# Designing an antibody Fv against the bacterial MTH538 TIR-like domain

Target sequence: MDFSNYTLYTSGLKGSEATFGEEAEKLGIQEVVYSFEGHKLYRDKNVRILDKNQLERGDISMELASRMLNRTYYETDKIRKVLQTIFHMINSGHQVFVVGSIQEDGSVKGGTGWAVELAKMFNRPLHVFDQPTKAWYTWKGQWQEDSPRIEYETFVGSGTRYLSDAGRNAISQLFIDSFKS

Starting Fv, numbered sequentially along each chain: VH: QVQLVQSGAEVKKPGASVKVSCRASGYTFLFRLISWVRQAPGQGLEWMGWIFPNMSLADYSQKLQGRVTMTTDTSTNTVYMELRTLQSDDTAVYYCARDDGAVWLGTEYSGLDVWGQGTTVTVSS VL: DVVMTQSPLSLPVTLGQPASISCRSSQSLVGRYGRTYLNWFQQGPGQSPRRLIYKASNRDSGVPDRFSGSGSGTDFTLKISRVEAEDVGVYYCMQYLHPPYTFGGGTKVEIK

Modelled complex:
Amino acid sequence: MDFSNYTLYTSGLKGSEATFGEEAEKLGIQEVVYSFEGHKLYRDKNVRILDKNQLERGDISMELASRMLNRTYYETDKIRKVLQTIFHMINSGHQVFVVGSIQEDGSVKGGTGWAVELAKMFNRPLHVFDQPTKAWYTWKGQWQEDSPRIEYETFVGSGTRYLSDAGRNAISQLFIDSFKS
Amino acid sequence: QVQLVQSGAEVKKPGASVKVSCRASGYTFLFRLISWVRQAPGQGLEWMGWIFPNMSLADYSQKLQGRVTMTTDTSTNTVYMELRTLQSDDTAVYYCARDDGAVWLGTEYSGLDVWGQGTTVTVSS
Amino acid sequence: DVVMTQSPLSLPVTLGQPASISCRSSQSLVGRYGRTYLNWFQQGPGQSPRRLIYKASNRDSGVPDRFSGSGSGTDFTLKISRVEAEDVGVYYCMQYLHPPYTFGGGTKVEIK
Repeated sequence: MDFSNYTLYTSGLKGSEATFGEEAEKLGIQEVVYSFEGHKLYRDKNVRILDKNQLERGDISMELASRMLNRTYYETDKIRKVLQTIFHMINSGHQVFVVGSIQEDGSVKGGTGWAVELAKMFNRPLHVFDQPTKAWYTWKGQWQEDSPRIEYETFVGSGTRYLSDAGRNAISQLFIDSFKS
Repeated sequence: QVQLVQSGAEVKKPGASVKVSCRASGYTFLFRLISWVRQAPGQGLEWMGWIFPNMSLADYSQKLQGRVTMTTDTSTNTVYMELRTLQSDDTAVYYCARDDGAVWLGTEYSGLDVWGQGTTVTVSS
Repeated sequence: DVVMTQSPLSLPVTLGQPASISCRSSQSLVGRYGRTYLNWFQQGPGQSPRRLIYKASNRDSGVPDRFSGSGSGTDFTLKISRVEAEDVGVYYCMQYLHPPYTFGGGTKVEIK
């Protein structure tokens, strides 16, 4: 089967993003991997290296996300570039899928929480598989348990590098439910 | 209790490599940077680089670029620093040190709050 | 590279008297958001460095209040109001804004 009109955006990380990429490849879905010079990648399909001007385009949005999360928008050069790359993923894909851990305050744990906050700010269709509860949730001003589908031709696959068996199965089942009917 | 415990002293010949370990305990290993700093006998401190274990992302001082590699083993909360093509002026005590700030999670960071005990590396012919 | 210049290089001091160490950076250490990225460390004989002061003026936990840091931009001072025997060692400033992170050359504090 060939779904070449669909595009998955990731940043090429191990775990969740790699699993999204593996599932997309099986179905002929296009991939775009955003990165920056000097970054070691796990998955290197159709890599787009962001230059200084491109990296900086998202800085205002990242500063707002920093305030919403009450987290530091790091000044350390390579750490900041990782965060700037997250902006480009979310800016490019419409529907957002994440594997992670939803926290008591509604944020998502770890670096993945930056992607989630941008998706909320941009009012994107946003879905998180919460590894502790082993369920998908959709953001509707609060997290609501759901069974989402990939419904848009551009979408983001993101999440923790520390993918559980449940998380891996959830990504695989998402693609099955979306494309194999 | 936060601790960084380093591997033991090493004696090497010029041209060899050395790999020093730094085992972390008492905090969330994945979310804090670990730097390496060296000190030649009777000299000051020289920063070598840092590694962020969560992403295995590293940045090295330009002086050492191409000769140094930092890696992690997250199953043992251990950072490794490998320095290749050793010369006599690489003789030093090598320290690992933690950045206090939790990357992704913290609101502040303040740099190098906990240090390992140091590892003496001697390069002699 | 940012050059960190400390003075004096050697500081003999009488017990109970004040000591003052200067650190100057070749570039501003104030980041995009107004934070100052300057730390002070103490290294006793045969020991690992220990952080005393972070962000120019904040004492680390367990550091006696006789230690104080001040300064902003490029000029920084560490003061010890009354030197005690345990204060001997080498003191280093460090900037951590501009990679590569760099240390001052050190100031050796000794009891006369």

Every structure and binding outcome here is a computational prediction, not a measurement.

## Heavy-chain N54D

Problem: Heavy-chain Asn54, in CDR-H2, makes a backbone hydrogen bond with target Arg161. Quick sanity check on N54D: predicted gain, loss, or wash?

Solution: Gain. Asp54 keeps that bond and adds hydrogen bonds with target Tyr162, while heavy-chain Val103 gains a backbone bond with target Tyr74. A negative charge probably suits Arg161's neighborhood. The swap carries forward.

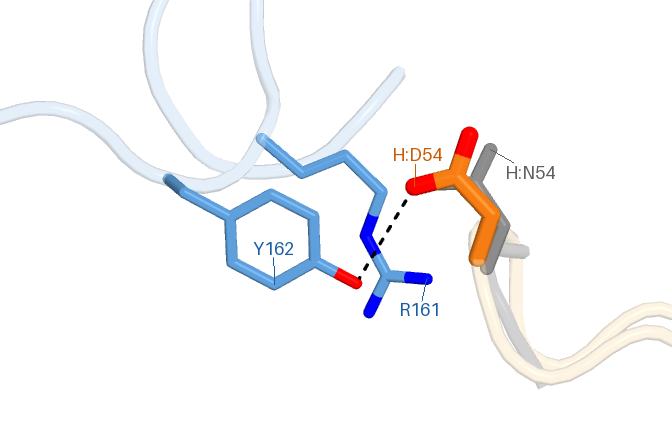
Heavy-chain N54D beside Arg161 and Tyr162, with the old side chain gray, the new one orange and target residues blue. Dashes in these pictures mark polar contacts in a single prediction; the text counts only contacts that most of the models share.

## Heavy-chain D99A and E108K

Problem: In heavy-chain CDR-H3, Asp99 has no steady target contact, and Glu108 sits near the like-charged target Glu75. Is the D99A/E108K mutant predicted to bind less well than the best design so far?

Solution: No, better. Neither new residue makes steady contact, and hydrogen bonds from heavy-chain Asp54 to target Tyr162 and heavy-chain Thr107 to target Tyr74 disappear. Relieving repulsion with Glu75 may explain the gain, but neither swap is tested alone. Both carry forward.

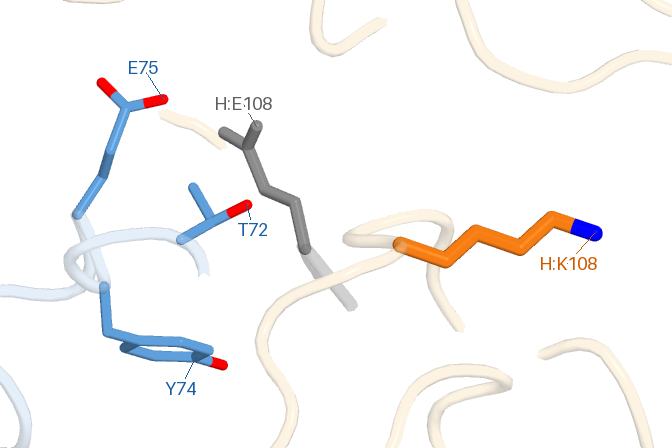
Heavy-chain E108K with target Thr72, Tyr74 and Glu75.

## Heavy-chain D59Y and light-chain Y33W

Problem: Heavy-chain Asp59 rests against target Lys78. Light-chain Tyr33 hydrogen-bonds to target Glu63 and lies against it and Glu75. Could you tell me whether the D59Y/Y33W mutant loses or gains predicted affinity?

Solution: It loses a lot. Tyr59 still meets Lys78, without a complementary charge. Trp33 adds bonds with target Tyr73 and Glu75 but drops the one to Glu63, and heavy-chain Gly106 loses its bond with target Thr72. Either swap could be responsible.

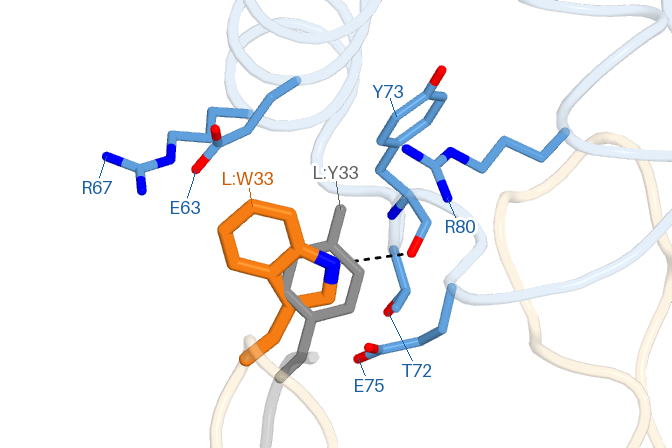
Light-chain Y33W amid target Glu63, Tyr73, Glu75 and their neighbors.

## Heavy-chain V103F

Problem: Heavy-chain Val103, in CDR-H3, nestles against target Tyr74 and Ile79. For V103F, is the prediction a gain, loss, or wash?

Solution: A large loss. The mutant cannot be placed reliably on the target. The phenyl ring is probably too big for a space that suits valine.

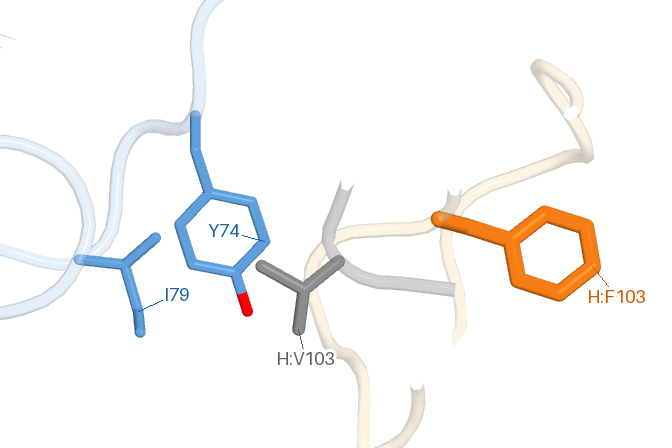
Heavy-chain V103F laid onto the earlier design's pose, with target Tyr74 and Ile79.

## Heavy-chain T107N

Problem: Heavy-chain Thr107, in CDR-H3, only grazes target Thr72. Would T107N weaken predicted binding?

Solution: No, it stays about level. Asn107 also just brushes Thr72, suggesting this side chain contributes little. Thr107 stays.

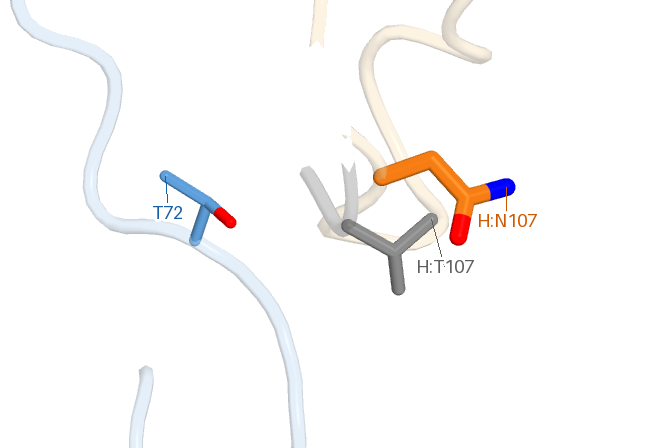
Heavy-chain T107N beside target Thr72.

## Heavy-chain G106L

Problem: Heavy-chain Gly106, in CDR-H3, makes a backbone hydrogen bond with target Thr72. Does G106L lose or gain predicted affinity?

Solution: It loses heavily. Leu106 hardly reaches Thr72, and the bond is gone. The loop may need glycine's small size or flexibility.

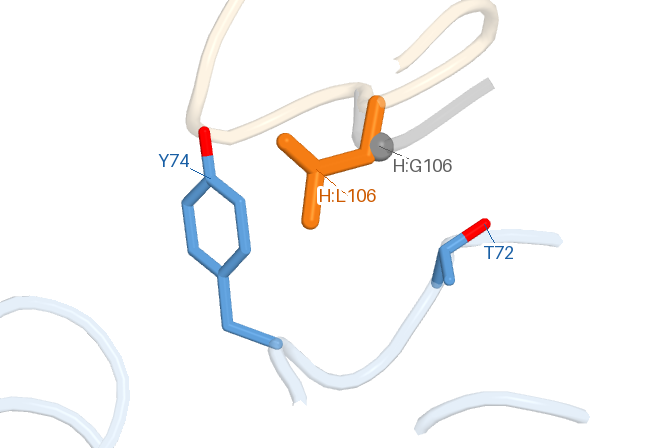
Heavy-chain G106L with target Thr72 and Tyr74.

## Heavy-chain T107R

Problem: T107R puts a long, positive side chain where heavy-chain Thr107 skims target Thr72. Quick check: predicted gain, loss, or wash?

Solution: Wash. Arg107 finds no lasting partner, and a new salt bridge between light-chain Arg35 and target Glu75 brings no clear benefit. Thr107 stays.

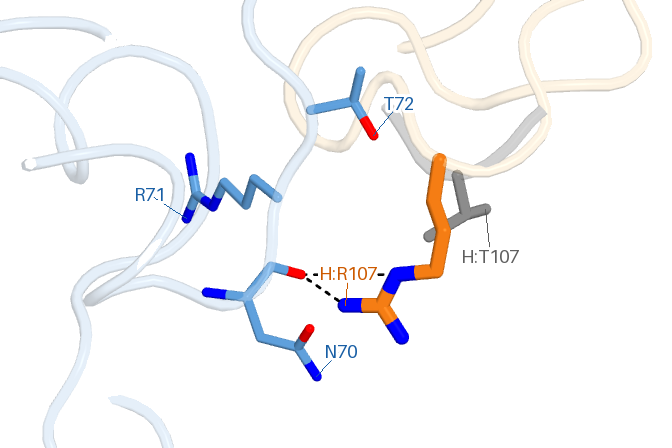
Heavy-chain T107R near target Asn70, Arg71 and Thr72.

## Heavy-chain S56G

Problem: Heavy-chain Ser56, in CDR-H2, has only slight contact with target Arg161. Is the S56G mutant expected to bind less well?

Solution: No, about as well. Gly56 makes similarly faint contact, so the hydroxyl seems dispensable in this design. Ser56 stays.

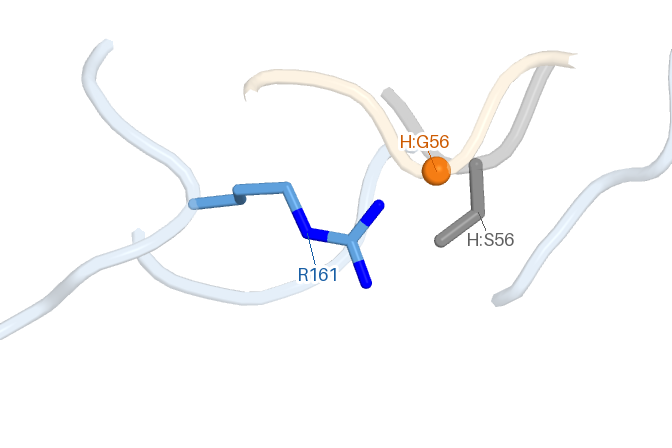
Heavy-chain S56G beside target Arg161.

## Heavy-chain L33S

Problem: Heavy-chain Leu33, in CDR-H1, makes no consistent contact with the target. Can you tell whether L33S raises or lowers predicted affinity?

Solution: It lowers it sharply, leaving no trustworthy binding pose. Target contacts do not explain this. Leucine may support the binding loops from within.

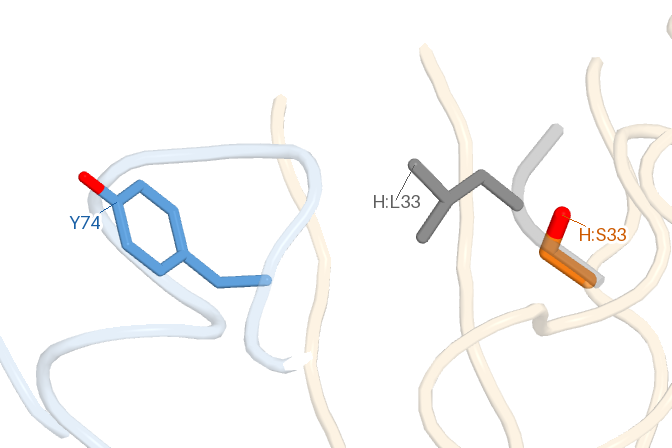
Heavy-chain L33S with target Tyr74.

## Heavy-chain L105V

Problem: Heavy-chain Leu105, in CDR-H3, lightly brushes target Asn70, Arg71 and Thr72. What is the forecast for L105V: gain, loss, or wash?

Solution: Wash. Val105 grazes Asn70 and Arg71, while heavy-chain Gly106 and Thr107 gain backbone bonds with Thr72. This peripheral spot seems to accept either side chain. Leu105 stays.

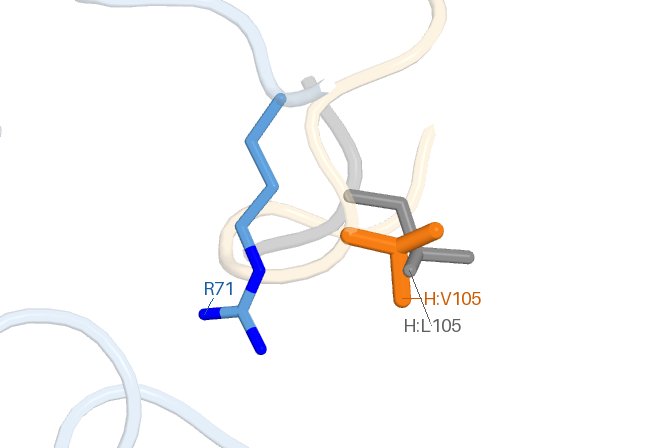
Heavy-chain L105V beside target Arg71.

## Heavy-chain L33A and light-chain R32D

Problem: Heavy-chain Leu33 lacks steady target contact. Light-chain Arg32, in CDR-L1, has a backbone bond with target Glu75 and leans on the like-charged Arg80. Would L33A with R32D bind less well in the model?

Solution: Yes, far less well, with no dependable pose. Aspartate might suit Arg80 but repel Glu75. Shrinking Leu33 could also suffice, as L33S suggests, so the effects cannot be separated.

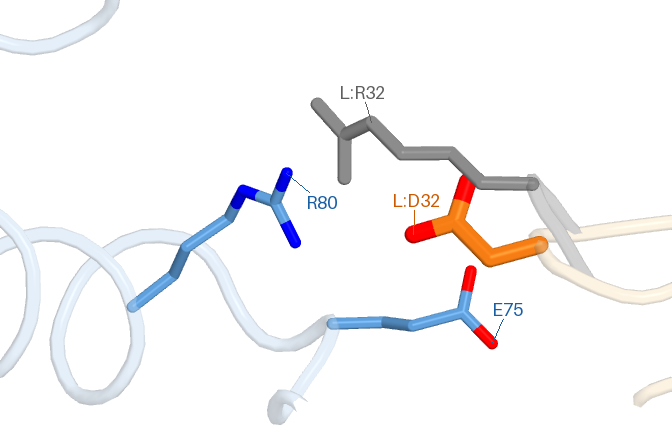
Light-chain R32D laid onto the earlier design's pose, with target Glu75 and Arg80.

## Heavy-chain M55V

Problem: Heavy-chain Met55, in CDR-H2, lies against target Leu13 and Val82. Please tell me: does M55V lose or gain predicted affinity?

Solution: It gains a great deal. Val55 keeps Leu13 and trades Val82 for target His39, where it both packs and makes a backbone hydrogen bond. Heavy-chain Leu57 picks up target Phe36 and His39, and heavy-chain Phe31 reaches target Gly110, though heavy-chain Leu30 leaves target Tyr162. The shorter, branched side chain probably lets the loop settle closer. The swap carries forward.

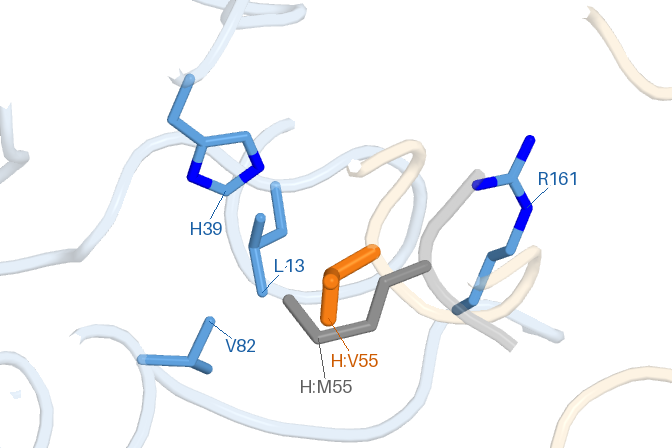
Heavy-chain M55V with target Leu13, His39, Val82 and Arg161.

## Heavy-chain F52N and P53F

Problem: In heavy-chain CDR-H2, Phe52 presses against target Ile79, and Pro53 has a backbone bond with target Arg161. Sanity check on F52N with P53F: predicted gain, loss, or wash?

Solution: A large loss, with no convincing pose. Asparagine removes a hydrophobic partner for Ile79, and replacing proline may reshape the loop. Either could matter.

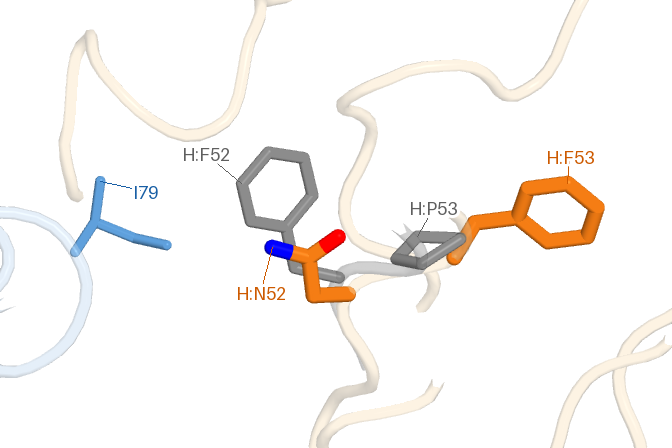
Heavy-chain F52N and P53F laid onto the earlier design's pose, with target Ile79.

## Heavy-chain F31Q and D54E

Problem: Heavy-chain Phe31, in CDR-H1, covers target Lys109 and Gly110, while heavy-chain Asp54 now only skims target Arg161. Is F31Q with D54E predicted to bind less well than the best design so far?

Solution: Yes, less well. Gln31 merely brushes Lys109, and Glu54 grazes target Thr160 and Arg161. Heavy-chain Tyr109 gains a hydrogen bond and packing with target Asp77. Lost aromatic packing is a plausible cause, though neither swap is isolated.

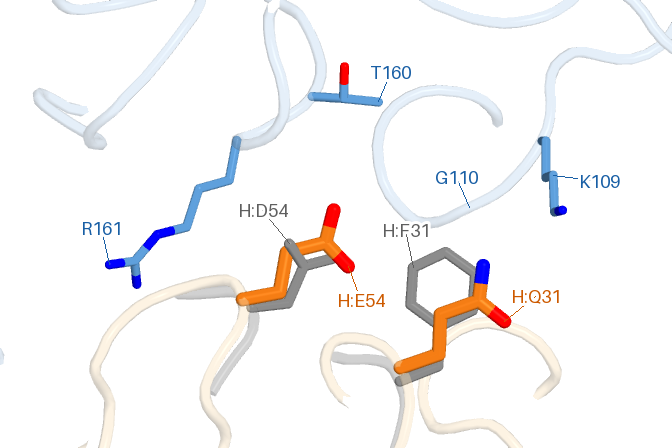
Heavy-chain F31Q and D54E with target Lys109, Gly110, Thr160 and Arg161.

## Heavy-chain G106A

Problem: Heavy-chain Gly106 now makes only faint contact with target Thr72 and Tyr74. Could you say whether G106A loses or gains predicted affinity?

Solution: It loses affinity. Ala106 sits against Thr72, but heavy-chain Val103 loses its backbone bond with Tyr74. Together with G106L, this suggests that even a small side chain disturbs the loop.

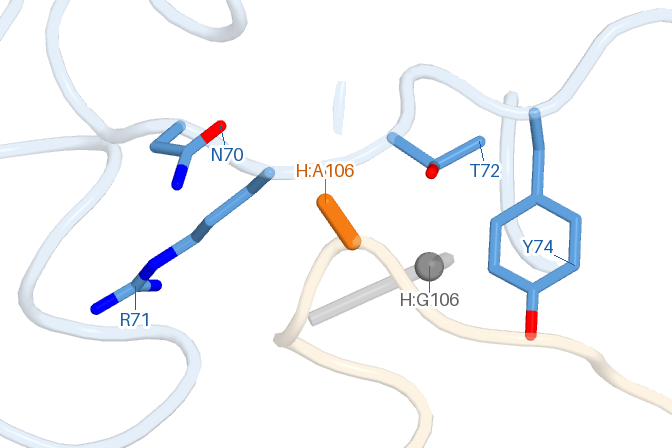
Heavy-chain G106A with target Asn70, Arg71, Thr72 and Tyr74.

## What this target wants from a binder

The best design carries heavy-chain N54D, M55V, D99A and E108K. It is predicted to bind far better than the start, with a confidently modelled interface.

Final sequence: VH: QVQLVQSGAEVKKPGASVKVSCRASGYTFLFRLISWVRQAPGQGLEWMGWIFPDVSLADYSQKLQGRVTMTTDTSTNTVYMELRTLQSDDTAVYYCARADGAVWLGTKYSGLDVWGQGTTVTVSS VL: DVVMTQSPLSLPVTLGQPASISCRSSQSLVGRYGRTYLNWFQQGPGQSPRRLIYKASNRDSGVPDRFSGSGSGTDFTLKISRVEAEDVGVYYCMQYLHPPYTFGGGTKVEIK

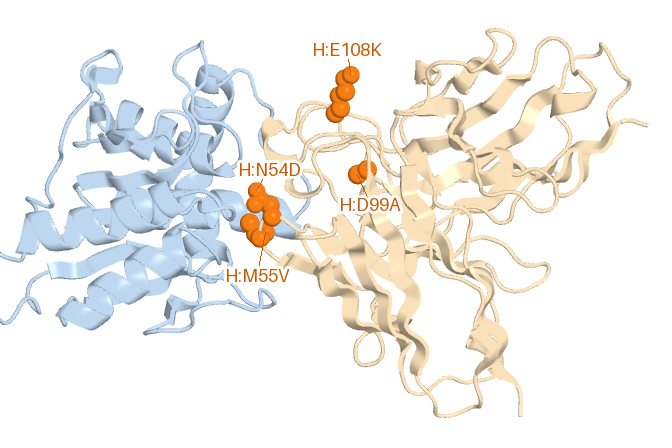
The final complex, with the target pale blue, the binder pale orange and changed side chains as orange spheres.

The predictions favor hydrophobic heavy-chain residues at the core. Trp50, Phe52 and a compact Val103 meet target Ile79, with Val103 and Tyr109 also against target Tyr74. Trp104 covers target Val82, Leu83, Gly110 and Gly111, and Phe31 meets target Lys109 and Gly110. Val55 and Leu57 together engage target Leu13, Phe36 and His39.

Around that core, the models favor complementary polar groups. Heavy-chain Asp59 pairs with target Lys78, and aspartate does better than asparagine at heavy-chain 54, near target Arg161. Light-chain Arg32, Tyr33, Arg35 and Tyr37 surround target Glu75, where additional acidic binder residues look best avoided.

On the heavy chain, the predictions argue against a bulky ring at 103, replacing Gly106, or shrinking Leu33 despite its lack of steady target contact. Positions 56, 105 and 107 tolerate the swaps tried, without clear benefit.